A minibinder against putative ribosomal RNA large subunit methyltransferase H

A tyrosine on one of the target's helices stood out at this site, with residues from two binder helices gathered around it. The target was the putative ribosomal RNA large subunit methyltransferase H from Thermoplasmata, and the site ran from that tyrosine across a hydrophobic patch to a cluster of charged side chains. All structures and outcomes here were computed, so experiments might show something different.

Target sequence: MKITIISLGKLKENYFKAAQEDYLRRIEKFVNIEIVECERILNLDRFDFVAVLDERGKQMSSLEFAEFIRKLEIEGKKVCFIIGGWSGLEENIRKRADGIISLSKFTFPYQLARMILLEQIYRAFTIIRGIDYHK

Starting binder sequence: GRSSAGLSPAEIEAILAEAERIGREIEAARSSREQSRAVDRLQRLFRRFVSSPNAQRDFDRWARAIREHDLPNFAIILVRLFRAVLRRQ

The two are predicted to dock like this:
Amino acid sequence: MKITIISLGKLKENYFKAAQEDYLRRIEKFVNIEIVECERILNLDRFDFVAVLDERGKQMSSLEFAEFIRKLEIEGKKVCFIIGGWSGLEENIRKRADGIISLSKFTFPYQLARMILLEQIYRAFTIIRGIDYHK
Amino acid sequence: GRSSAGLSPAEIEAILAEAERIGREIEAARSSREQSRAVDRLQRLFRRFVSSPNAQRDFDRWARAIREHDLPNFAIILVRLFRAVLRRQ
Repeated sequence: MKITIISLGKLKENYFKAAQEDYLRRIEKFVNIEIVECERILNLDRFDFVAVLDERGKQMSSLEFAEFIRKLEIEGKKVCFIIGGWSGLEENIRKRADGIISLSKFTFPYQLARMILLEQIYRAFTIIRGIDYHK
Repeated sequence: GRSSAGLSPAEIEAILAEAERIGREIEAARSSREQSRAVDRLQRLFRRFVSSPNAQRDFDRWARAIREHDLPNFAIILVRLFRAVLRRQ
């Protein structure tokens, strides 16, 4: 399994960058993960599953998200998460997406949305591996 | 040592341990009032030890979101941002 996060935007504050590095170090103990910051998504053909994060997507609890991740891990999938909102995506990217998911009912600025995703990925792996973290 | 606002590394870790304890209280809160009071305590702790106006604005915005939208499971993200700010400052 490999997880790629594509974010339409850069982190603007060093404390967000530091928090991202801390999350990546924790997650890298479980899975190969990368973050790609870009202004435009060119193609997604290298991925087996593409999920767009949008508040209007399928709502998932932490347990549901962990089960979602577990199934993709068992299948050996190369997974892409796109942060930037559904309506801001070009039509070919929207057509390529396999799903739209929501990890929060509240719309966050993209820097906070990235932190939410990283936390939920880490939490998902602690649940999958039976590590005492999720309450 | 090489700390924010003249704090030693040990003092920084003690402050962050308190922030983590408050974060767990937010997650475990049994009412909106209990949650809001714990968020207020975390905000006061952050404001006492973090000097960056941008970081204070981001932290306040995040804390408000937790209160207004009942997002107690996001308290840990707030604590991690506090850690990142305090250790860098």

The 89-residue binder used helices 3 and 4 to flank the tyrosine, Tyr15, and to cover target Phe106, Phe108, Leu112, Met115 and Ile116. Helices 1 and 4 met the target's charged Asp22, Arg26, Glu119 and Arg123. Every mutation was made in the binder, and each variant was compared with the best design so far.

1. F74Q+I77Q changed two helix 4 residues: Phe74 had rested against target Phe108 and Ile116, and Ile77 against Met115, Ile116 and Glu119. The pair was predicted to strongly disfavor binding. No reliable pose emerged, probably because polar amides covered this largely hydrophobic surface poorly, though the two mutations need not have been equally costly.

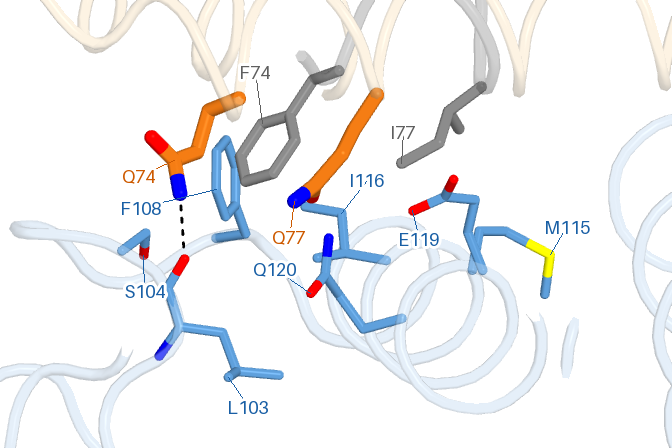
F74Q+I77Q near target Phe108, Met115, Ile116 and Glu119, with old side chains gray, new ones orange and target residues blue. In every panel, a dashed line is a polar contact in that particular model; a bond that most other predictions lack is treated as absent in the text.

2. N73M+R80I replaced binder Asn73, which only grazed target Ser62 and Arg123, and binder Arg80, which formed salt bridges with Asp22 and Glu119 and hydrogen bonds with Tyr23 and Tyr133. The mutations severely compromised predicted affinity. The binder could not be placed with confidence, perhaps in part because isoleucine offered nothing to those polar partners.

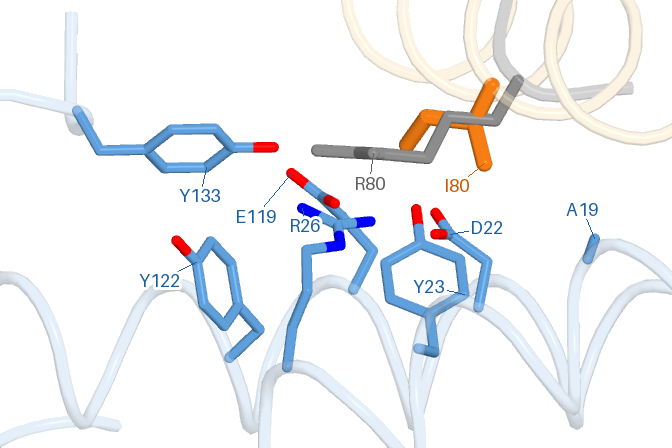
R80I among target Asp22, Tyr23, Arg26, Glu119 and Tyr133.

3. I76M altered a helix 4 residue that had leaned on target Glu119. For this variant, the computed strength of binding grew, and it became the best design so far. Met76 lay against target Tyr133, binder Arg24 gained packing and a hydrogen bond to that tyrosine's backbone, and binder Asn73 gained a backbone hydrogen bond with target Arg123. The longer, unbranched side chain may have helped this edge of the interface settle.

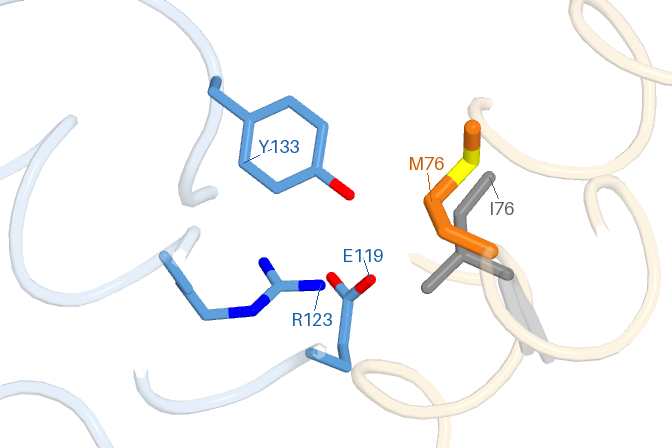
I76M with target Glu119, Arg123 and Tyr133.

4. E27K+I77R put positive charges in place of binder Glu27, the salt-bridge partner of target Arg123, and binder Ile77, which sat against Met115, Ile116 and Glu119. When the pair was introduced, modelled binding was greatly weakened. There was no dependable pose to inspect. Lysine facing an arginine, or arginine forced against hydrophobic side chains, could each have been responsible.

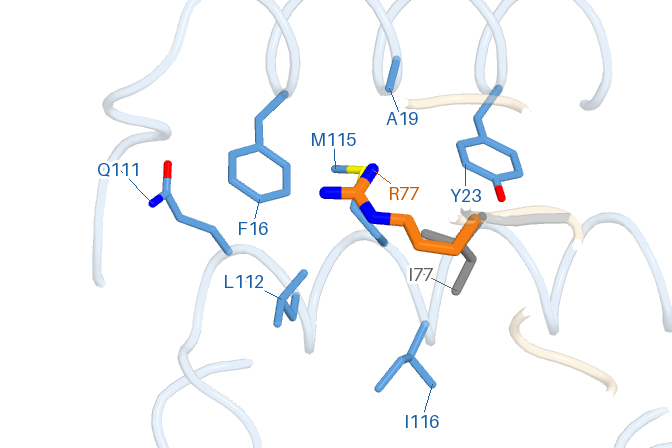
I77R laid onto the earlier design's pose, near target Tyr23, Leu112, Met115 and Ile116.

5. E27V changed only the helix 1 glutamate that paired with target Arg123. This mutation was predicted to disfavor binding heavily. Val27 merely brushed target Lys135, while binder Arg24 lost its hold on Tyr133 and binder Phe74 lost contact with Ser104. As a single mutation, it suggested that the salt bridge was an important anchor for helix 1.

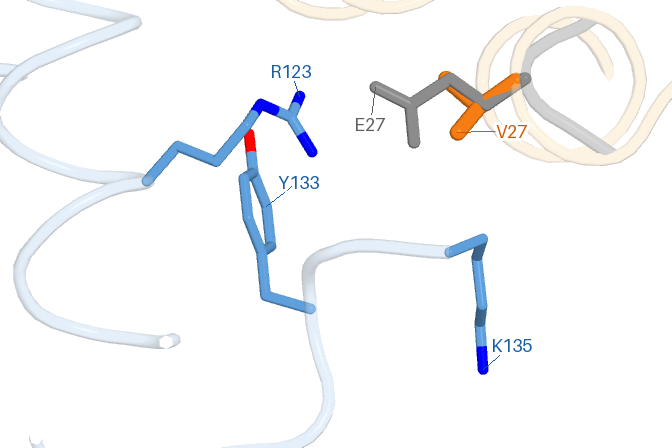
E27V with target Arg123, Tyr133 and Lys135.

6. A55G+A84M changed two binder alanines that touched target Tyr15; Ala55 also made a backbone hydrogen bond with it, and Ala84 also met Ala18 and Ala19. The pair sharply reduced computed affinity. Gly55 made no lasting contact, and Met84 left Tyr15 to lie against target Ala18, Ala19 and Asp22. Glycine may have loosened helix 3, or methionine may have been too large for such closely spaced helices.

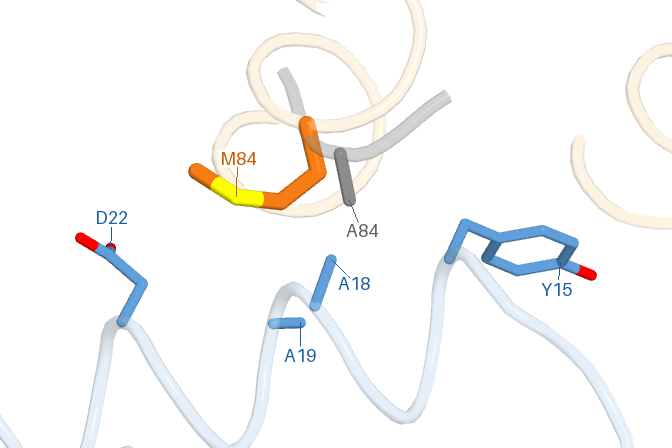
A84M beside target Tyr15, Ala18, Ala19 and Asp22.

7. A55R+R80W replaced the binder alanine beside target Tyr15 and the binder arginine that bridged Asp22 and Glu119. For this variant, the predicted strength of binding shrank greatly. No convincing complex was obtained. Crowding at Tyr15 and a bulky ring among the target's charges were both plausible causes, and could not be separated.

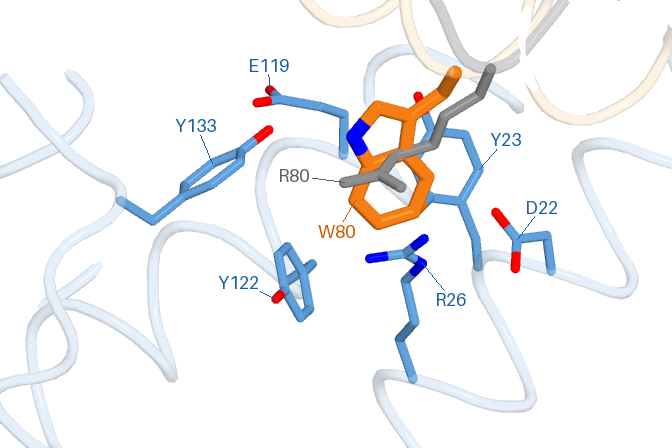
R80W among target Asp22, Tyr23, Arg26, Glu119 and Tyr133.

8. N54E+L71A changed binder Asn54, which packed and hydrogen-bonded with target Glu13 and Tyr15, and binder Leu71, a loop residue that skimmed Phe108. With both introduced, modelled binding was weakened. Glu54 stayed against the like-charged Glu13 but lost Tyr15, and Ala71 had no consistent partner. The cost could have come from lost contact at either position, with charge repulsion an uncertain contributor.

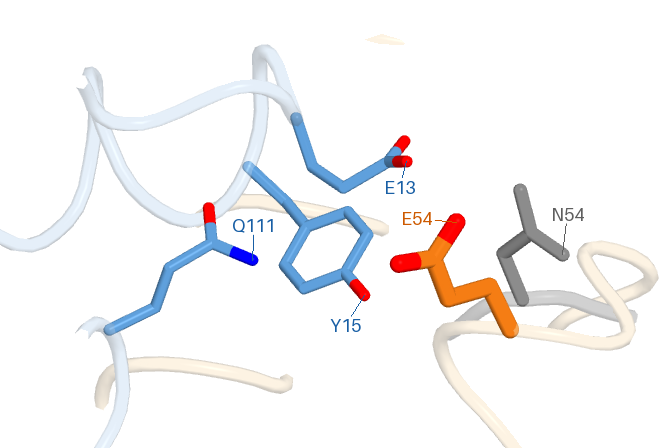
N54E with target Glu13, Tyr15 and Gln111.

9. R24W+I77M replaced binder Arg24, which held target Tyr133 from helix 1, and binder Ile77, which covered Met115, Ile116 and Glu119. The pair had a roughly neutral influence on predicted binding and was not kept. Trp24 lay against target Tyr133 and Lys135, and Met77 kept the partners of isoleucine. Position 77 apparently accepted another shape when the side chain stayed hydrophobic.

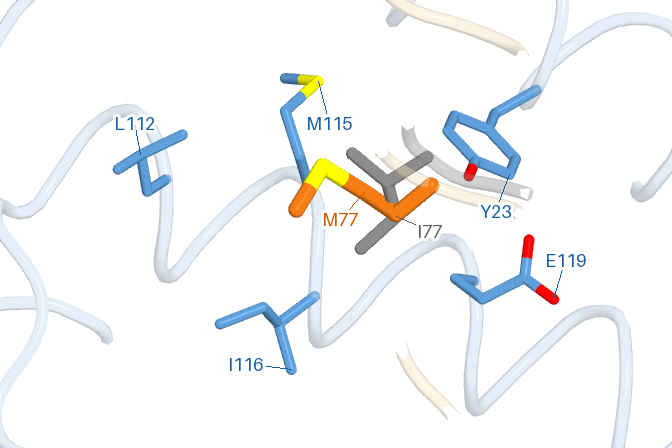
I77M against target Met115, Ile116 and Glu119.

10. R80Y+R83K removed two binder arginines near target Arg26, of which Arg80 also engaged Asp22, Glu119 and Tyr133. The mutations compromised predicted affinity. Tyr80 rested on target Tyr23 and Arg26 and hydrogen-bonded to the latter, while Lys83 made no stable contact. Easing the like-charge crowding brought no net benefit, perhaps because a rigid ring fitted this polar cluster poorly.

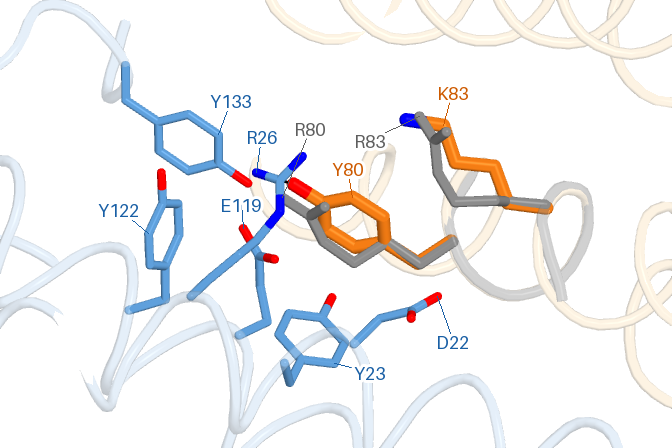
R80Y+R83K near target Asp22, Tyr23, Arg26 and Glu119.

11. I77V+R88T shortened two helix 4 residues, Ile77 on target Met115, Ile116 and Glu119, and Arg88 on target Asn14. The computed strength of binding grew, and both mutations were carried forward with I76M. Val77 kept the same partners, Thr88 lightly touched target Asn14, Tyr15 and Ala18, and binder Phe74 reached Leu112. The smaller valine may have let helix 4 sit closer, but helix 3 lost some contacts with Tyr15, so the contacts did not clearly explain the gain.

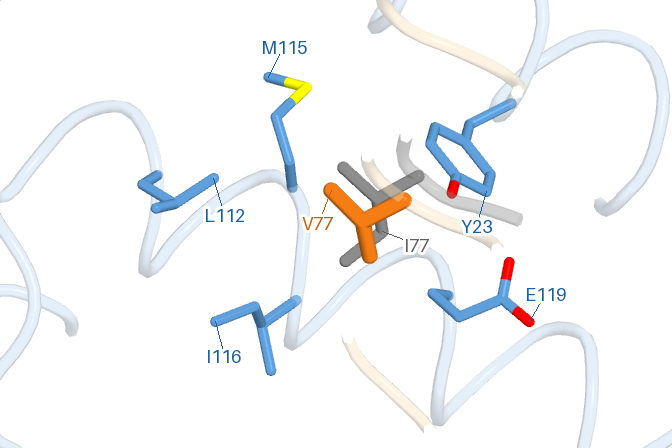
I77V with target Leu112, Met115, Ile116 and Glu119.

12. M76V+V77K changed binder Met76, by then only in glancing contact with target Tyr23, Glu119, Arg123 and Tyr133, and binder Val77, seated on Met115, Ile116 and Glu119. When they entered the best design so far, predicted binding was much weakened. The pose became uncertain. As with glutamine and arginine, a polar side chain at 77 was the likeliest cause, although none of the three was tested alone.

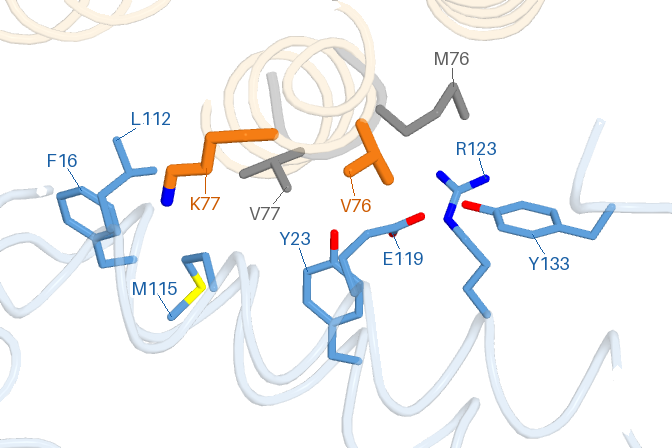
M76V+V77K laid onto the earlier design's pose, near target Tyr23, Met115, Glu119 and Tyr133.

13. L81E placed an acid where a helix 4 leucine had rested on target Phe16. The mutation was predicted to strongly disfavor binding. It left no trustworthy pose, presumably because a carboxylate would have to shed water against an aromatic ring with little compensation.

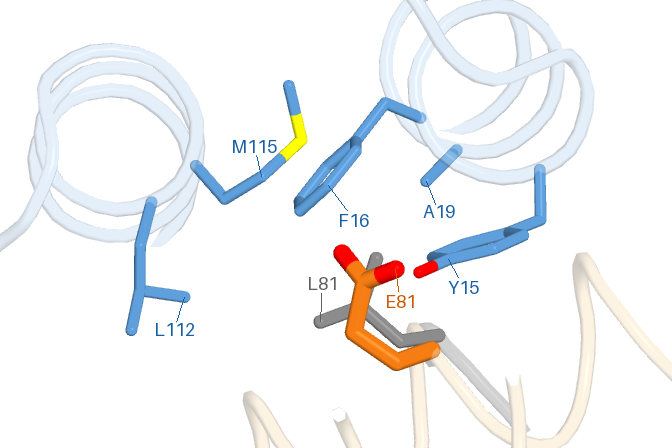
L81E laid onto the earlier design's pose, near target Tyr15, Phe16, Leu112 and Met115.

14. R24P+F74K replaced binder Arg24, on target Tyr133, and binder Phe74, on Phe108, Leu112 and Ile116. The pair largely spared predicted affinity but was not carried forward. Pro24 lost touch with the target, whereas Lys74 lay along Ile116 and hydrogen-bonded to the backbone of Leu103. Lysine's carbon chain may have stood in for part of the ring while its amine found a polar partner. New packing by binder Trp62 and Ala65 may also have compensated.

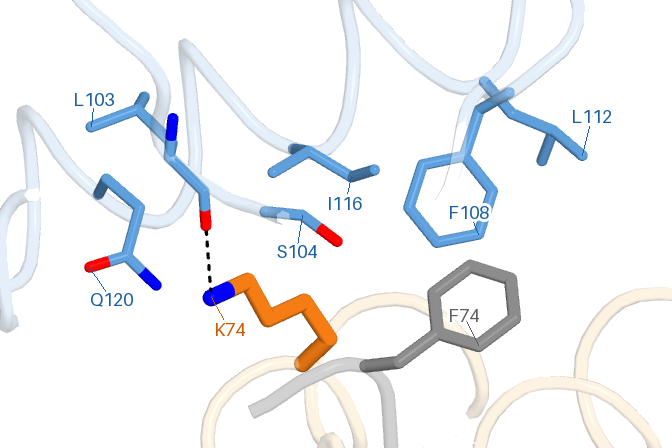
F74K among target Leu103, Phe108, Leu112 and Ile116.

15. R61L+W62L changed neighbors in helix 3: Arg61 had no persistent contact at this stage, and Trp62 lay on target Phe16 and Leu112. For this variant, the predicted strength of binding grew greatly, making it the best design so far. Leu61 covered target Phe106, Pro109 and Leu112, and Leu62 met Phe108 and Leu112. Binder Asn54, Ala55 and Asp58 also regained their lost contacts with Tyr15. Together the leucines probably seated helix 3 more snugly on the hydrophobic patch, though neither could be credited alone.

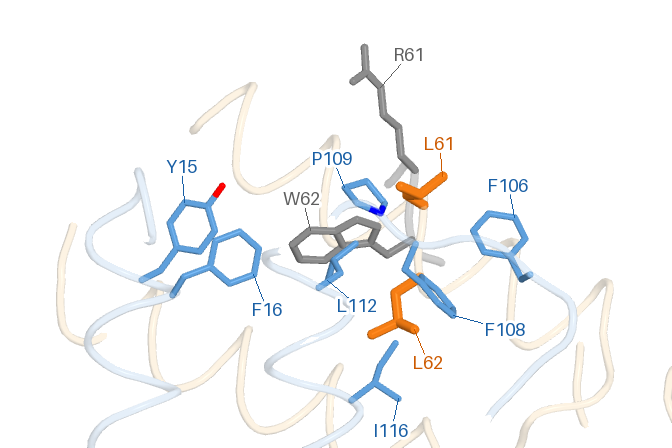
R61L+W62L with target Phe16, Phe106, Phe108, Pro109 and Leu112.

16. D58L+A84K replaced binder Asp58, which hydrogen-bonded to target Tyr15 and touched Phe16, and binder Ala84, which nestled against Tyr15, Ala18 and Ala19. Once the pair was introduced, modelled binding was severely weakened. Leu58 kept the packing without the hydrogen bond, and Lys84 lay against target Ala18 and Asp22, away from Tyr15. Binder Ala55 also lost its backbone hydrogen bond to that tyrosine. The missing bonds, a second bulky replacement at 84, or both probably spoiled the fit.

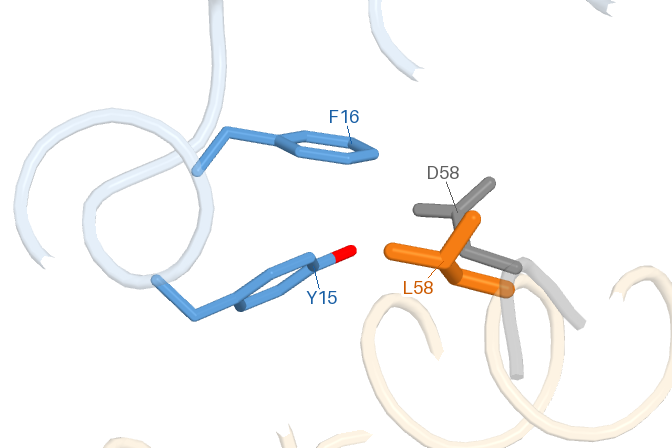
D58L beside target Tyr15 and Phe16.

17. N54D+T88L changed binder Asn54, hydrogen-bonded to target Glu13 and Tyr15, and binder Thr88, which touched Asn14. The pair had an essentially neutral influence on computed binding and was not kept. Asp54 sat near the like-charged Glu13 but retained the backbone hydrogen bond with Tyr15, and Leu88 contacted both Asn14 and Tyr15. An acid at 54 was thus tolerated here, possibly offset by the added packing.

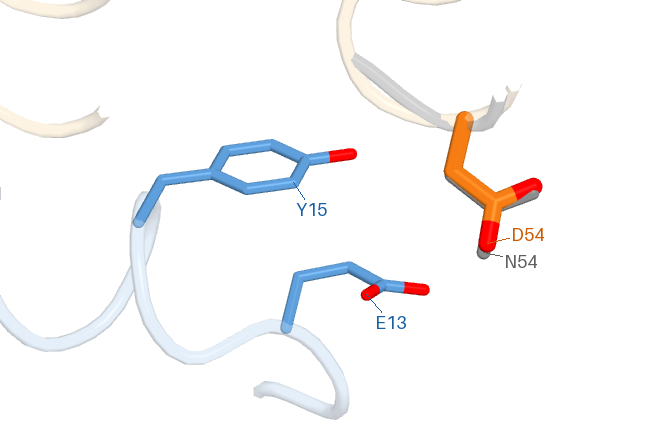
N54D with target Glu13 and Tyr15.

18. V77I+R80N restored isoleucine where binder Val77 met target Ile116 and Glu119, and replaced binder Arg80, which bonded to Glu119 and Tyr133 and lay along Tyr23 and Arg26. The mutations left predicted affinity about the same and were not adopted. Ile77 kept the contacts of valine, and Asn80 hydrogen-bonded to target Tyr23 and Arg26. The salt bridge therefore seemed replaceable, perhaps because a compact amide supplied other bonds without repelling Arg26.

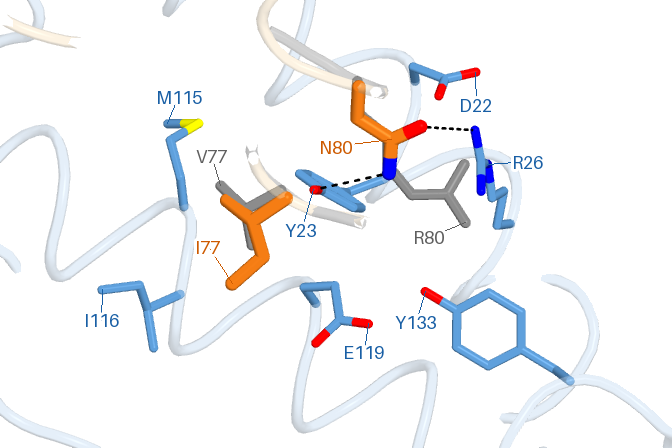
V77I+R80N near target Tyr23, Arg26, Ile116 and Glu119.

The best design overall was variant 15, carrying R61L+W62L+I76M+I77V+R88T. Its interface was modelled with confidence, and its predicted binding was far better than that of the start.

Final binder sequence: GRSSAGLSPAEIEAILAEAERIGREIEAARSSREQSRAVDRLQRLFRRFVSSPNAQRDFDLLARAIREHDLPNFAMVLVRLFRAVLRTQ

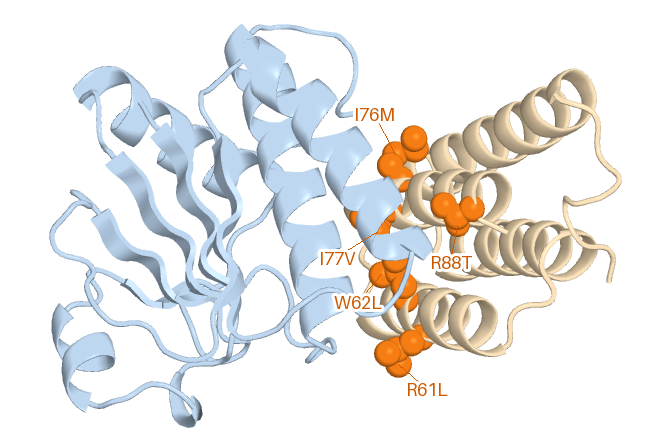
The whole final complex, with the target pale blue, the binder pale orange and side chains that differ from the start as orange spheres.

The predictions favored a hydrophobic center built from moderately sized binder side chains: leucines at 61 and 62 over target Phe106, Phe108, Pro109 and Leu112, leucine at 81 on Phe16, and valine at 77 on Ile116, with isoleucine or methionine also accommodated there. Around target Tyr15, they favored alanines at binder positions 55 and 84 and a hydrogen-bonding aspartate at 58. On the charged side, they favored binder Glu27 opposite target Arg123, binder Met76 against Tyr133, and arginine or asparagine at 80 to bond with the polar cluster. Binder positions 24, 54, 74 and 88 accepted some substitutions.

The clearest things to avoid, each seen in a single mutation, were losing the acid at binder position 27 and adding one at 81. Paired mutations also argued, less directly, against polar or charged residues at 77, long side chains at 84, hydrophobic or aromatic residues at 80, and disturbing the close fit of positions 55 and 58 around target Tyr15.